Target, CinA domain protein from Actinomycetes (the sequence may be one domain of it): MSSEEIAEQIAGLATRVVADGTAQGFTVAVAESLTGGLLAAAITSVPGASNVFRGSVTAYATDIKASVLGVDADLLAREGAVHPEVARQMADGVRRLFGATVGLATTGVAGPTEQDGKPVGLVYVGYASSAREVASSAEELHLDGDREAIRAQAVLRALSLVFSRPDPEA

Starting nanobody, numbered, like the target, sequentially along the chain: QVQLQESGGGLVQPGGSLRLSCAASGSISSIFDMGWYRQAPGKQRELVAAIFSGGSANYADSVKGRFTISRDNAKNTVYLQMNSLKPEDTAVYYCTALTLEDPIQYWGQGTQVTVSS

Predicted complex (target, then binder):
């Protein structure tokens, strides 16, 4: 997928997140590591984002994931920041911090070099919701390309999780 | 103002196929993407597929490999080819179109798809 195609999809999905959140009454908060604020920027670029977007944390340093988002410090010490349970806890932590319906999280290795023995392109996107019995999850990604491409693909996949989330029972 | 007209819904047996069409008319020059949502009884409306002006497509995980969205730009028409249909695909399918500048999402009236033996 070209950089132009990724950017087009990001703009479209971010706009749909704001439209659906406004219509259905859900809100979103975002925790970012490798994407550095790009996911929040994608959402806030949409007119009307304030109806949906509650806020974000760029939790770039590992210890900030614990102190700000409540990620388990022993988990971080044992597994490092690039781990599915870390992504899940980041999403749940940011959701709680901002009082949002949905939390999204990104953590992973954008490159150019490995991190904590993890290869470039290994990314986890986290999802959490207050509306469900199964409240949170993480998805493992193996992304190709340079740093910019990996970060953009992570943004795109995190946005798409809003639409793939399981519905609560009526 | 944009008007969307869906067609192609109906009753089909599990494992069958349907092709939905959606024609856009009116003030269509600013349409950025078109797509399909579905809503099953008692469920929230979910995005099924979207196709962007550049031709790339995005799919819900539940339909990847079974559904294909395509667009005929000359006709301002989007298609959803639905293969290997399952009872859980039963829903009202809504065509949508999205503009970017003052973002507005337009909706069709919906077409029923029922997958039942």
């Amino acid at each position: 997928m070209s950089s132009e195609e990724i950017a087009e999809q990001i703009a479209g999905l971010a706009t749909r997140v704001v439209a659906d959140g406004t219509a259905q009454g859900f809100t979103v908060a975002v925790a970012e590591s490798l994407t550095g604020g790009l996911l929040a920027a994608a959402i806030t670029s949409v007119p009307g984002a304030s109806n949906v977007f509650r806020g974000s944390v760029t939790a770039y340093a590992t210890d900030i994931k614990a102190s700000v988002l409540g990620v388990d410090a022993d988990l971080l010490a044992r597994e490092g920041a690039v781990h599915p349970e870390v992504a899940r806890q980041m999403a749940d932590g940011v959701r709680r911090l901002f009082g949002a319906t949905v939390g999204l999280a990104t953590t992973g290795v954008a490159g150019p070099t490995e991190q904590d023995g993890k290869p470039v392109g290994l990314v986890y996107v986290g999802y959490a919701s207050s509306a469900r019995e199964v409240a949170s999850s993480a998805e493992e990604l193996h992304l190709d390309g340079d740093r910019e491409a990996i970060r953009a693909q992570a943004v795109l996949r995190a946005l798409s999780l809003v639409f793939s989330r399981p519905d609560p029972e009526a | 103002q944009v008007q969307l007209q869906e067609s192609g819904g109906g009753l089909v047996q599990p494992g069958g196929s349907l092709r939905l069409s959606c024609a856009a008319s009116g003030s269509i020059s600013s349409i950025f993407d078109m797509g399909w949502y579905r809503q099953a009884p008692g469920k929230q409306r979910e995005l099924v597929a979207a196709i962007f002006s550049g031709g790339s497509a995005n799919y819900a995980d539940s339909v990847k490999g079974r559904f294909t969205i395509s667009r005929d730009n000359a006709k301002n028409t989007v298609y959803l080819q639905m293969n290997s249909l399952k009872p859980e695909d039963t829903a009202v399918y809504y065509c949508t179109a999205l503009t970017l500048e003052d973002p507005i999402q337009y909706w069709g009236q919906g077409t029923q798809v029922t997958v039942s033996s």

The structures, and the effect of every sequence change, are inferred from how a structure prediction model scores the interface; nothing here is measured.

### Mutant 1: positions 54 and 101

What happens when Gly54→Ala in CDR2 is combined with Glu101→Arg in CDR3? The pair is computed to be strongly unfavorable, and the starting design remains the parent. In that parent, the backbone of Gly54 hydrogen-bonds to the target's Glu8, while Glu101 has no steady contact with the target. The mutant gives no placement clear enough to show what replaces them. Perhaps even a methyl group crowds the spot where Gly54 lies close to Glu8, but the two replacements are not separated.

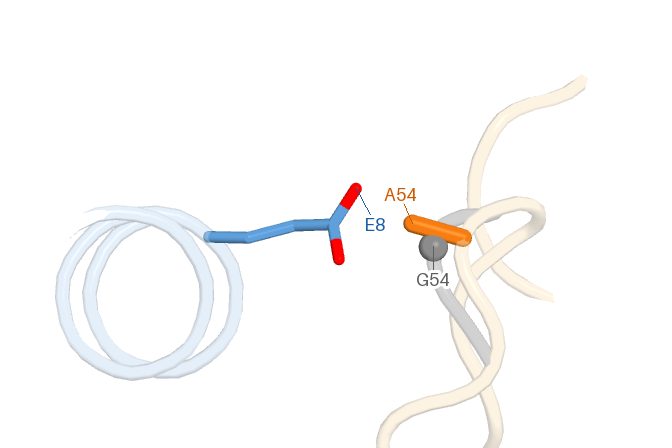
Gly54→Ala laid onto the parent's pose, with the old side chain in gray, the new one in orange and the target's Glu8 in blue. In every panel, a dashed line is a polar contact in that particular model; the text follows the consensus of the predictions, so the two can differ.

### Mutant 2: positions 53 and 58

Both of these residues are in CDR2. What do Ser53→Thr and Asn58→Arg do together? They are predicted to weaken binding by a wide margin, so the parent is unchanged. Its Ser53 hydrogen-bonds to the target's Glu8, and its Asn58 only grazes Gln9, Leu13 and Ser160. In the mutant neither residue can be placed with confidence. Thr keeps the hydroxyl of Ser, whereas Arg brings a long, charged chain beside nonpolar Leu13, which is a plausible mismatch.

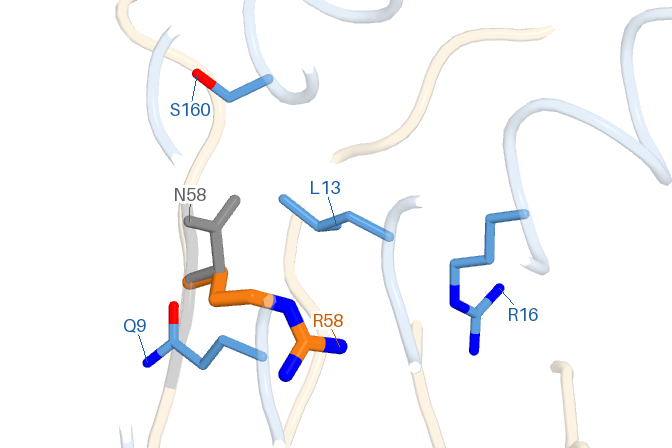
Asn58→Arg laid onto the parent's pose, with the target's Gln9, Leu13, Arg16 and Ser160.

### Mutant 3: positions 58 and 103

Suppose position 58 changes again, this time Asn58→Tyr, alongside Pro103→Ile in CDR3. Does the interface gain or lose? This mutant is predicted to strengthen binding greatly, and it becomes the parent, carrying Tyr58 and Ile103 forward. Where Asn58 made only slight contact, Tyr58 packs against the target's Leu13 and Ser160. Pro103 touched Thr15 and Pro47; Ile103 reaches those two plus Ala19 and Val46. The likely reason is greater nonpolar coverage, though the share owed to each replacement is unknown. There are costs too: Phe32 loses its packing on Glu8, and Gln105 its hydrogen bond to Arg16. Ser56 trades a hydrogen bond to Gln9 for bonds to Glu8.

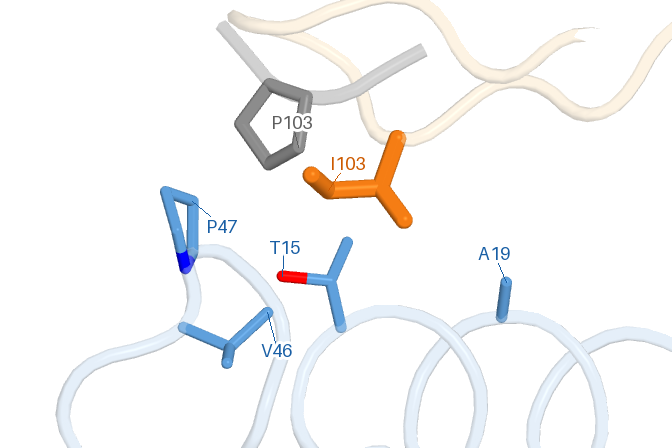
Pro103→Ile beside the target's Thr15, Ala19, Val46 and Pro47.

### Mutant 4: positions 56 and 103

Could Ser56→Lys in CDR2 answer the acidic Glu8, while Ile103→Tyr puts an aromatic ring in CDR3? The combination is computed to be highly unfavorable, and the parent stays. There, Ser56 hydrogen-bonds to Glu8 through both backbone and side chain, and Ile103 packs on Thr15, Ala19, Val46 and Pro47. The mutant has no reliable pose. Both new side chains are much larger than the old ones, so crowding is a reasonable guess, and Lys56's opposite charge to Glu8 is evidently not enough to compensate.

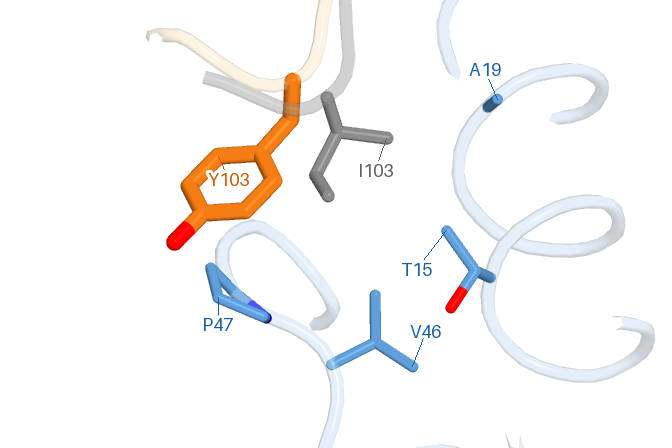
Ile103→Tyr laid onto the parent's pose, near the target's Thr15, Ala19, Val46 and Pro47.

### Mutant 5: positions 33 and 54

What if Asp33→Asn removes a charge from CDR1 while Gly54→Phe adds a large ring to CDR2? Binding is predicted to weaken severely; the parent is kept. Its Asp33 forms a salt bridge with the target's Arg16, which a neutral Asn cannot do. Its Gly54 makes the backbone hydrogen bond to Glu8, where a bulky Phe may not fit. Either loss could matter, and with no dependable pose the model cannot tell us which does.

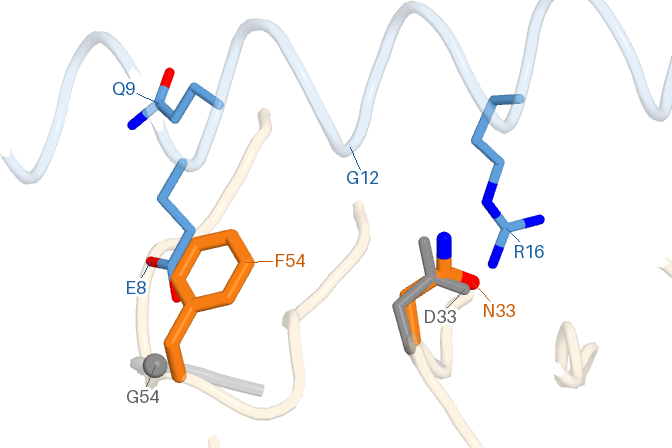
Gly54→Phe and Asp33→Asn laid onto the parent's pose, with the target's Glu8, Gln9, Gly12 and Arg16.

### Mutant 6: positions 52 and 57

Is Leu a fair substitute for Phe? Here Phe52→Leu is tried with Ala57→Asn, both in CDR2. The result is computed to be much less favorable than the parent, which stands. Phe52 packs across the target's Glu8, Gln9 and Gly12, and Ala57 hydrogen-bonds to Gln9 through its backbone. The mutant's own contacts cannot be read with confidence. Leu is still nonpolar but lacks the broad, flat ring, and that loss may be part of the answer.

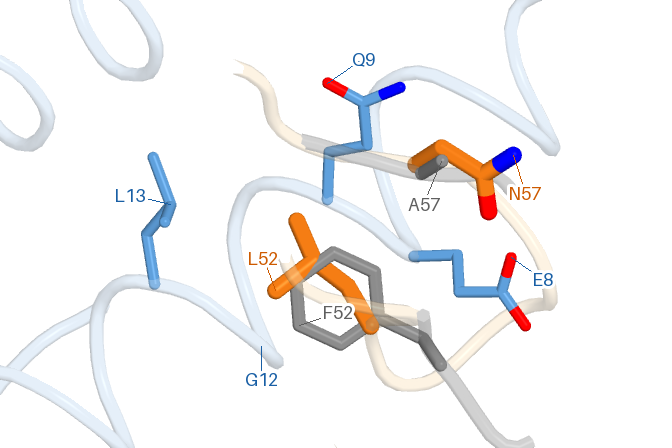
Phe52→Leu and Ala57→Asn laid onto the parent's pose, with the target's Glu8, Gln9, Gly12 and Leu13.

### Mutant 7: positions 35 and 55

Now consider two glycines that have no side chains to offer. What follows from Gly35→Gln in CDR1 and Gly55→Arg in CDR2? A large predicted loss of binding, so the parent holds. Gly35 lightly touches the target's Arg16, and Gly55 lightly touches Glu8. Arg55 might have been expected to pair with that acid, yet no trustworthy pose appears. Large side chains probably fit poorly where glycine already sits close to the target.

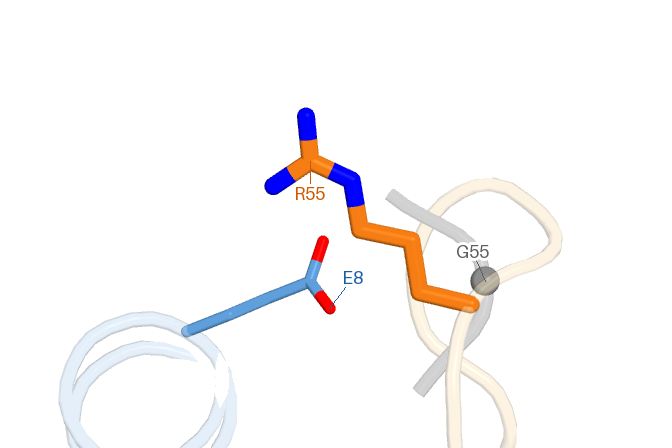
Gly55→Arg laid onto the parent's pose, beside the target's Glu8.

### Mutant 8: positions 32 and 56

How does the target receive two positive charges, Phe32→Lys in CDR1 and Ser56→Arg in CDR2? The mutant is computed to be far less favorable, and the parent does not change. This time contacts are visible, but in a different pose. Phe32 had packed on Gly12 and Thr15; Lys32 forms a salt bridge with the target's Asp167. Ser56 had bonded to Glu8; Arg56 hydrogen-bonds to the backbone of Ala23 and packs on Ala23 and Gln24. The new charges may favor this other site, but finding partners there does not make up for the old interface.

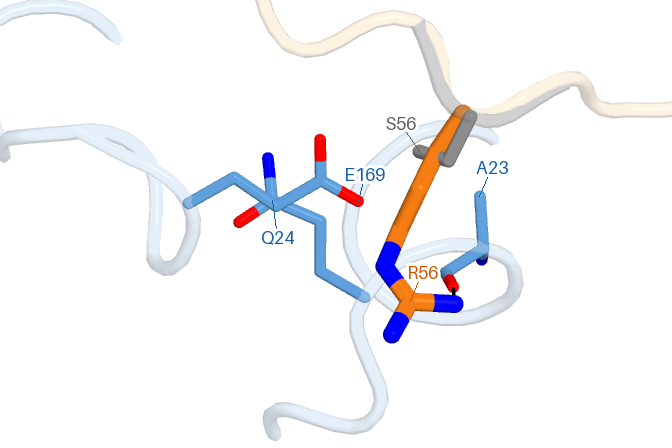
Ser56→Arg in the new pose, with the old binder laid onto it and the target's Ala23, Gln24 and Glu169 drawn.

### Mutant 9: positions 99 and 103

In CDR3, what do Thr99→Asn and Ile103→Ser do to a parent that packs Ile103 on four target residues? They are predicted to strengthen binding greatly. This mutant becomes the parent, with Asn99 and Ser103 joining Tyr58. Ile103's packing on Thr15, Ala19, Val46 and Pro47 gives way to a hydrogen bond from the Ser103 side chain to the backbone of Pro47. Asn99 only brushes Thr15, where Thr99 had no steady contact. Elsewhere, Phe52 adds packing on Leu13 and Gln105 regains its bond to Arg16, while Asp33 loses its salt bridge with Arg16 and Ser56 its backbone bond to Glu8. A small polar residue seems to suit position 103, but the two replacements were made together.

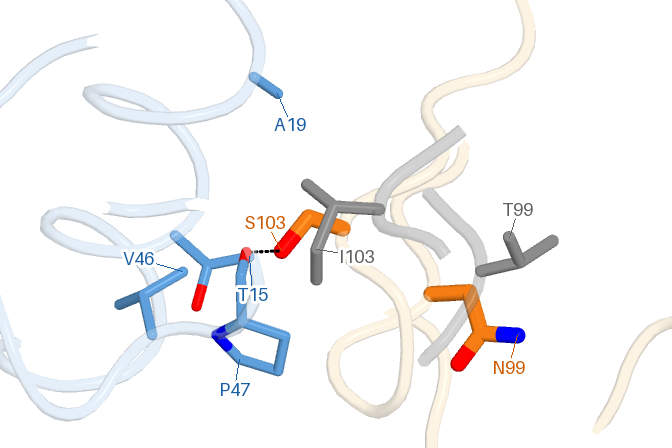
Ile103→Ser and Thr99→Asn with the target's Thr15, Ala19, Val46 and Pro47.

### Mutant 10: positions 57 and 100

Do modest changes in size matter? Take Ala57→Ser in CDR2 and Leu100→Phe in CDR3. The pair is computed to be markedly unfavorable, leaving the parent in place. Yet residue 57 keeps its backbone hydrogen bond to Gln9, and residue 100 still packs on Thr15. The one listed loss is Phe52's packing on Leu13. That seems too little to explain so large a drop, so the cause stays open.

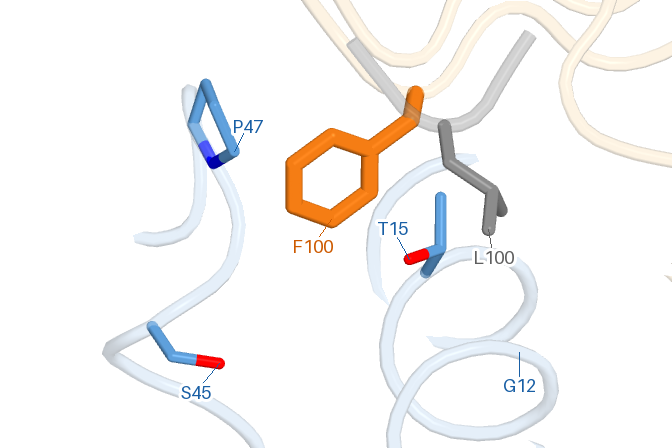
Leu100→Phe with the target's Gly12, Thr15, Ser45 and Pro47.

### Mutant 11: positions 56 and 57

Lys and Arg have been tried at position 56; what about an acid? Ser56→Asp is paired with Ala57→Val, again in CDR2. Predicted binding falls steeply, and the parent is retained. Its Ser56 packs on Glu5 and hydrogen-bonds to Glu8 and Gln9, while Ala57 makes its backbone bond to Gln9. No confident arrangement emerges for the mutant. Asp56 would put a negative charge among the target's acids, so repulsion is a likely contributor; Val57's part is unknown.

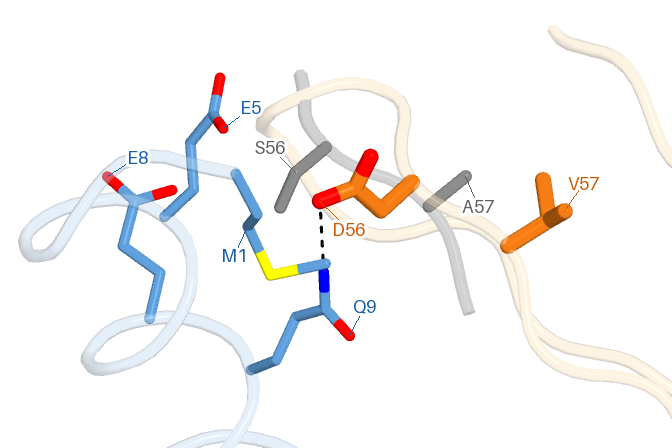
Ser56→Asp and Ala57→Val with the target's Met1, Glu5, Glu8 and Gln9.

### Mutant 12: positions 52 and 101

Can a small polar residue do the work of a ring? The replacements are Phe52→Asn in CDR2 and Glu101→Asp in CDR3. The model computes a heavily unfavorable change, so the parent remains. Phe52 packs on Glu8, Gln9, Gly12 and Leu13; Glu101 barely meets Pro47. The mutant's pose is too uncertain to interpret. Asn offers far less nonpolar surface to Leu13, while Asp keeps Glu's charge on a shorter chain.

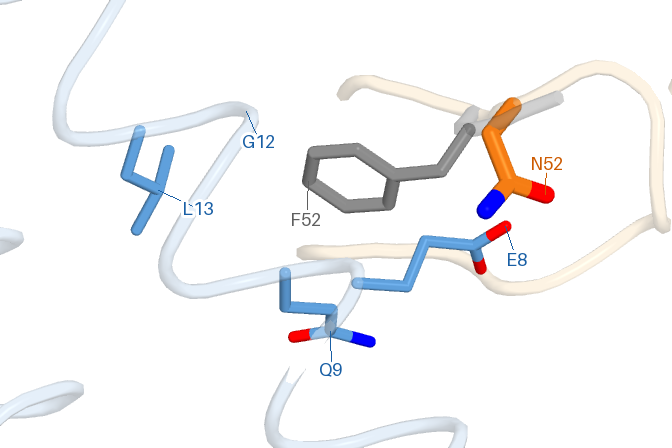
Phe52→Asn laid onto the parent's pose, with the target's Glu8, Gln9, Gly12 and Leu13.

### Mutant 13: positions 33 and 52

And if the replacement is itself a ring? Phe52→His is tried with Asp33→Glu, which keeps the acid in CDR1 but lengthens it. This too is predicted to weaken binding by a large amount, and the parent is untouched. Asp33 now makes only light contact with Gly12 and Arg16, whereas Phe52 covers four target residues. The placement becomes unreliable. His is smaller and more polar than Phe, which may serve Leu13 less well.

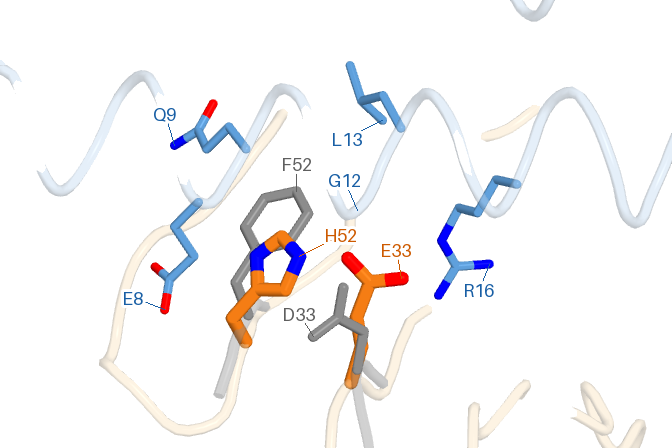
Phe52→His and Asp33→Glu laid onto the parent's pose, with the target's Glu8, Gln9, Gly12, Leu13 and Arg16.

### Mutant 14: positions 96 and 99

What should face the target's Arg16 from CDR3? This mutant tests Thr96→Arg, together with Asn99→Pro. It is computed to be strongly unfavorable, and the parent persists. Thr96 hydrogen-bonds to Arg16; Asn99 touches Thr15 only slightly. With Arg96, two positive charges would be brought together, a probable source of repulsion. No confident pose is available to check this, or to judge Pro99 separately.

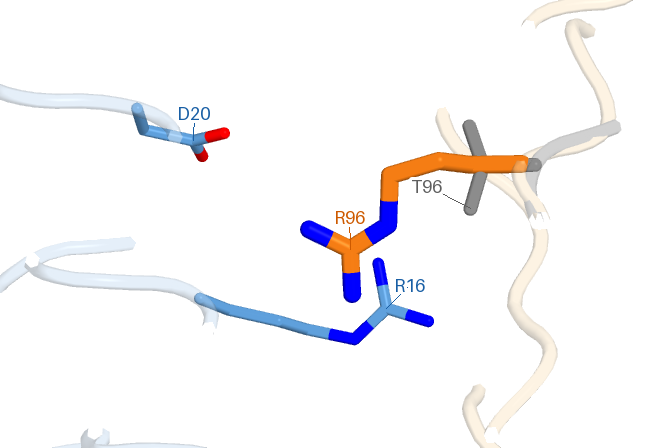
Thr96→Arg laid onto the parent's pose, with the target's Arg16 and Asp20.

### Mutant 15: positions 100 and 101

What is lost if Leu100→Gly strips away a side chain while Glu101→Leu swaps a charge for a nonpolar one, both in CDR3? Much of the predicted binding, it appears, and the parent is kept. Leu100 packs on the target's Thr15, and Glu101 lightly touches Pro47. Gly100 has no side chain with which to pack, a simple possible reason, though the pose is unclear and Leu101 may also contribute.

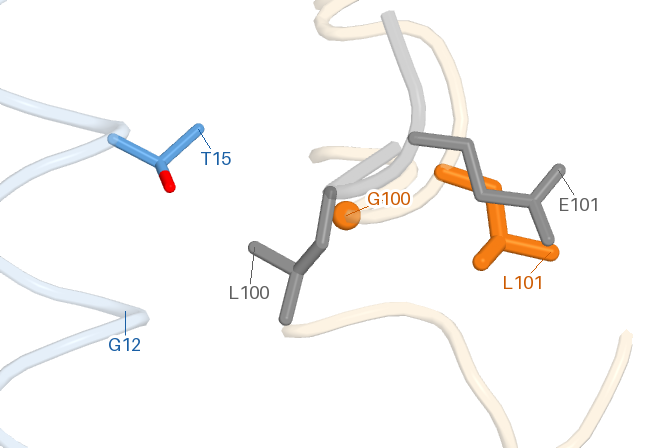
Leu100→Gly and Glu101→Leu laid onto the parent's pose, with the target's Gly12 and Thr15.

### Mutant 16: positions 35 and 96

Can nonpolar residues replace Gly35 in CDR1 and Thr96 in CDR3? With Gly35→Pro and Thr96→Ile, binding is predicted to weaken greatly, and the parent stays as it is. Pro35 packs on the target's Arg16, and Asp33 recovers its salt bridge there, while Phe32 packs on Gly12 and Thr15. Against these gains, Ile96, whose side chain cannot hydrogen-bond, loses Thr96's bond to Arg16. Packing also disappears between Leu47 and Arg16, Phe52 and Leu13, and Leu98 and Thr15. The contacts are mixed and do not fully account for the size of the drop.

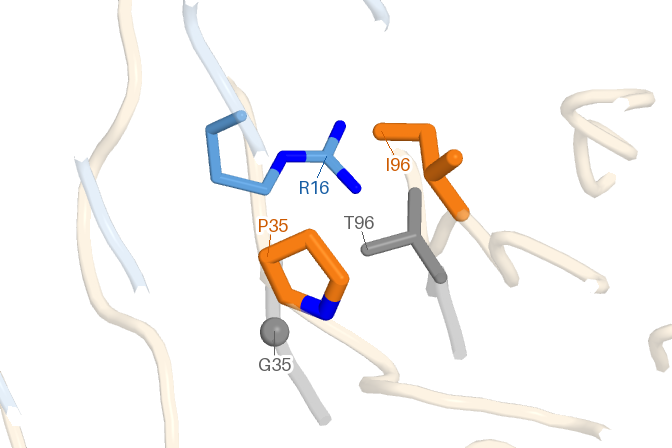
Gly35→Pro and Thr96→Ile beside the target's Arg16.

### The final design

The best design is the parent from mutant 9, computed to be far more favorable than the start. It carries Asn58→Tyr, Thr99→Asn and Pro103→Ser: QVQLQESGGGLVQPGGSLRLSCAASGSISSIFDMGWYRQAPGKQRELVAAIFSGGSAYYADSVKGRFTISRDNAKNTVYLQMNSLKPEDTAVYYCTALNLEDSIQYWGQGTQVTVSS

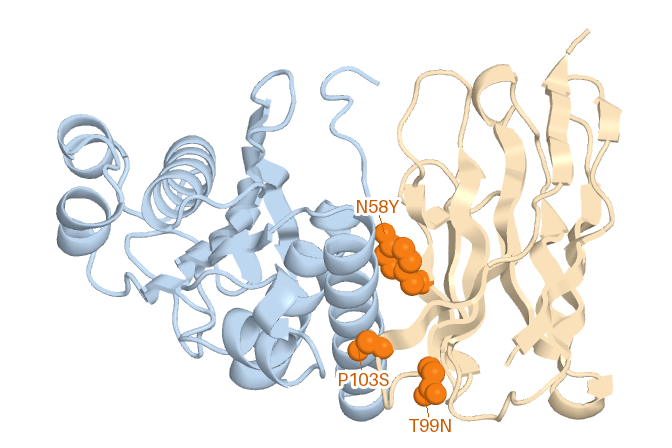
The whole final complex, with the target in pale blue, the binder in pale orange and the side chains that differ from the start as orange spheres.

### What this target wants from a binder

The predictions favor a nonpolar, aromatic center in CDR2. Phe52 covers Glu8, Gln9, Gly12 and Leu13, and Leu, Asn and His all appear in weaker mutants. Tyr58 adds packing on Leu13 and Ser160, where Arg did not help.

Around that center, they favor small residues: Gly54 and Ala57 with their backbone bonds to Glu8 and Gln9, and Ser56, which bonds to both. Lys, Arg and Asp at position 56 all accompany large losses, so a charge of either sign looks risky there.

Toward Arg16, they favor neutral hydrogen-bonding residues such as Thr96, Gln105 and Tyr37, and advise against another positive charge. In the framework, Asp61 pairs with the target's Arg157. In CDR3, Leu100 packs on Thr15, and Ser103 bonds to the backbone of Pro47. Ile at 103 also appeared in an improved design, so that position accepts more than one solution.

Bulk at Gly35, Gly54 or Gly55 is best avoided. Every mutant joined two replacements, so these remain leads, not isolated effects.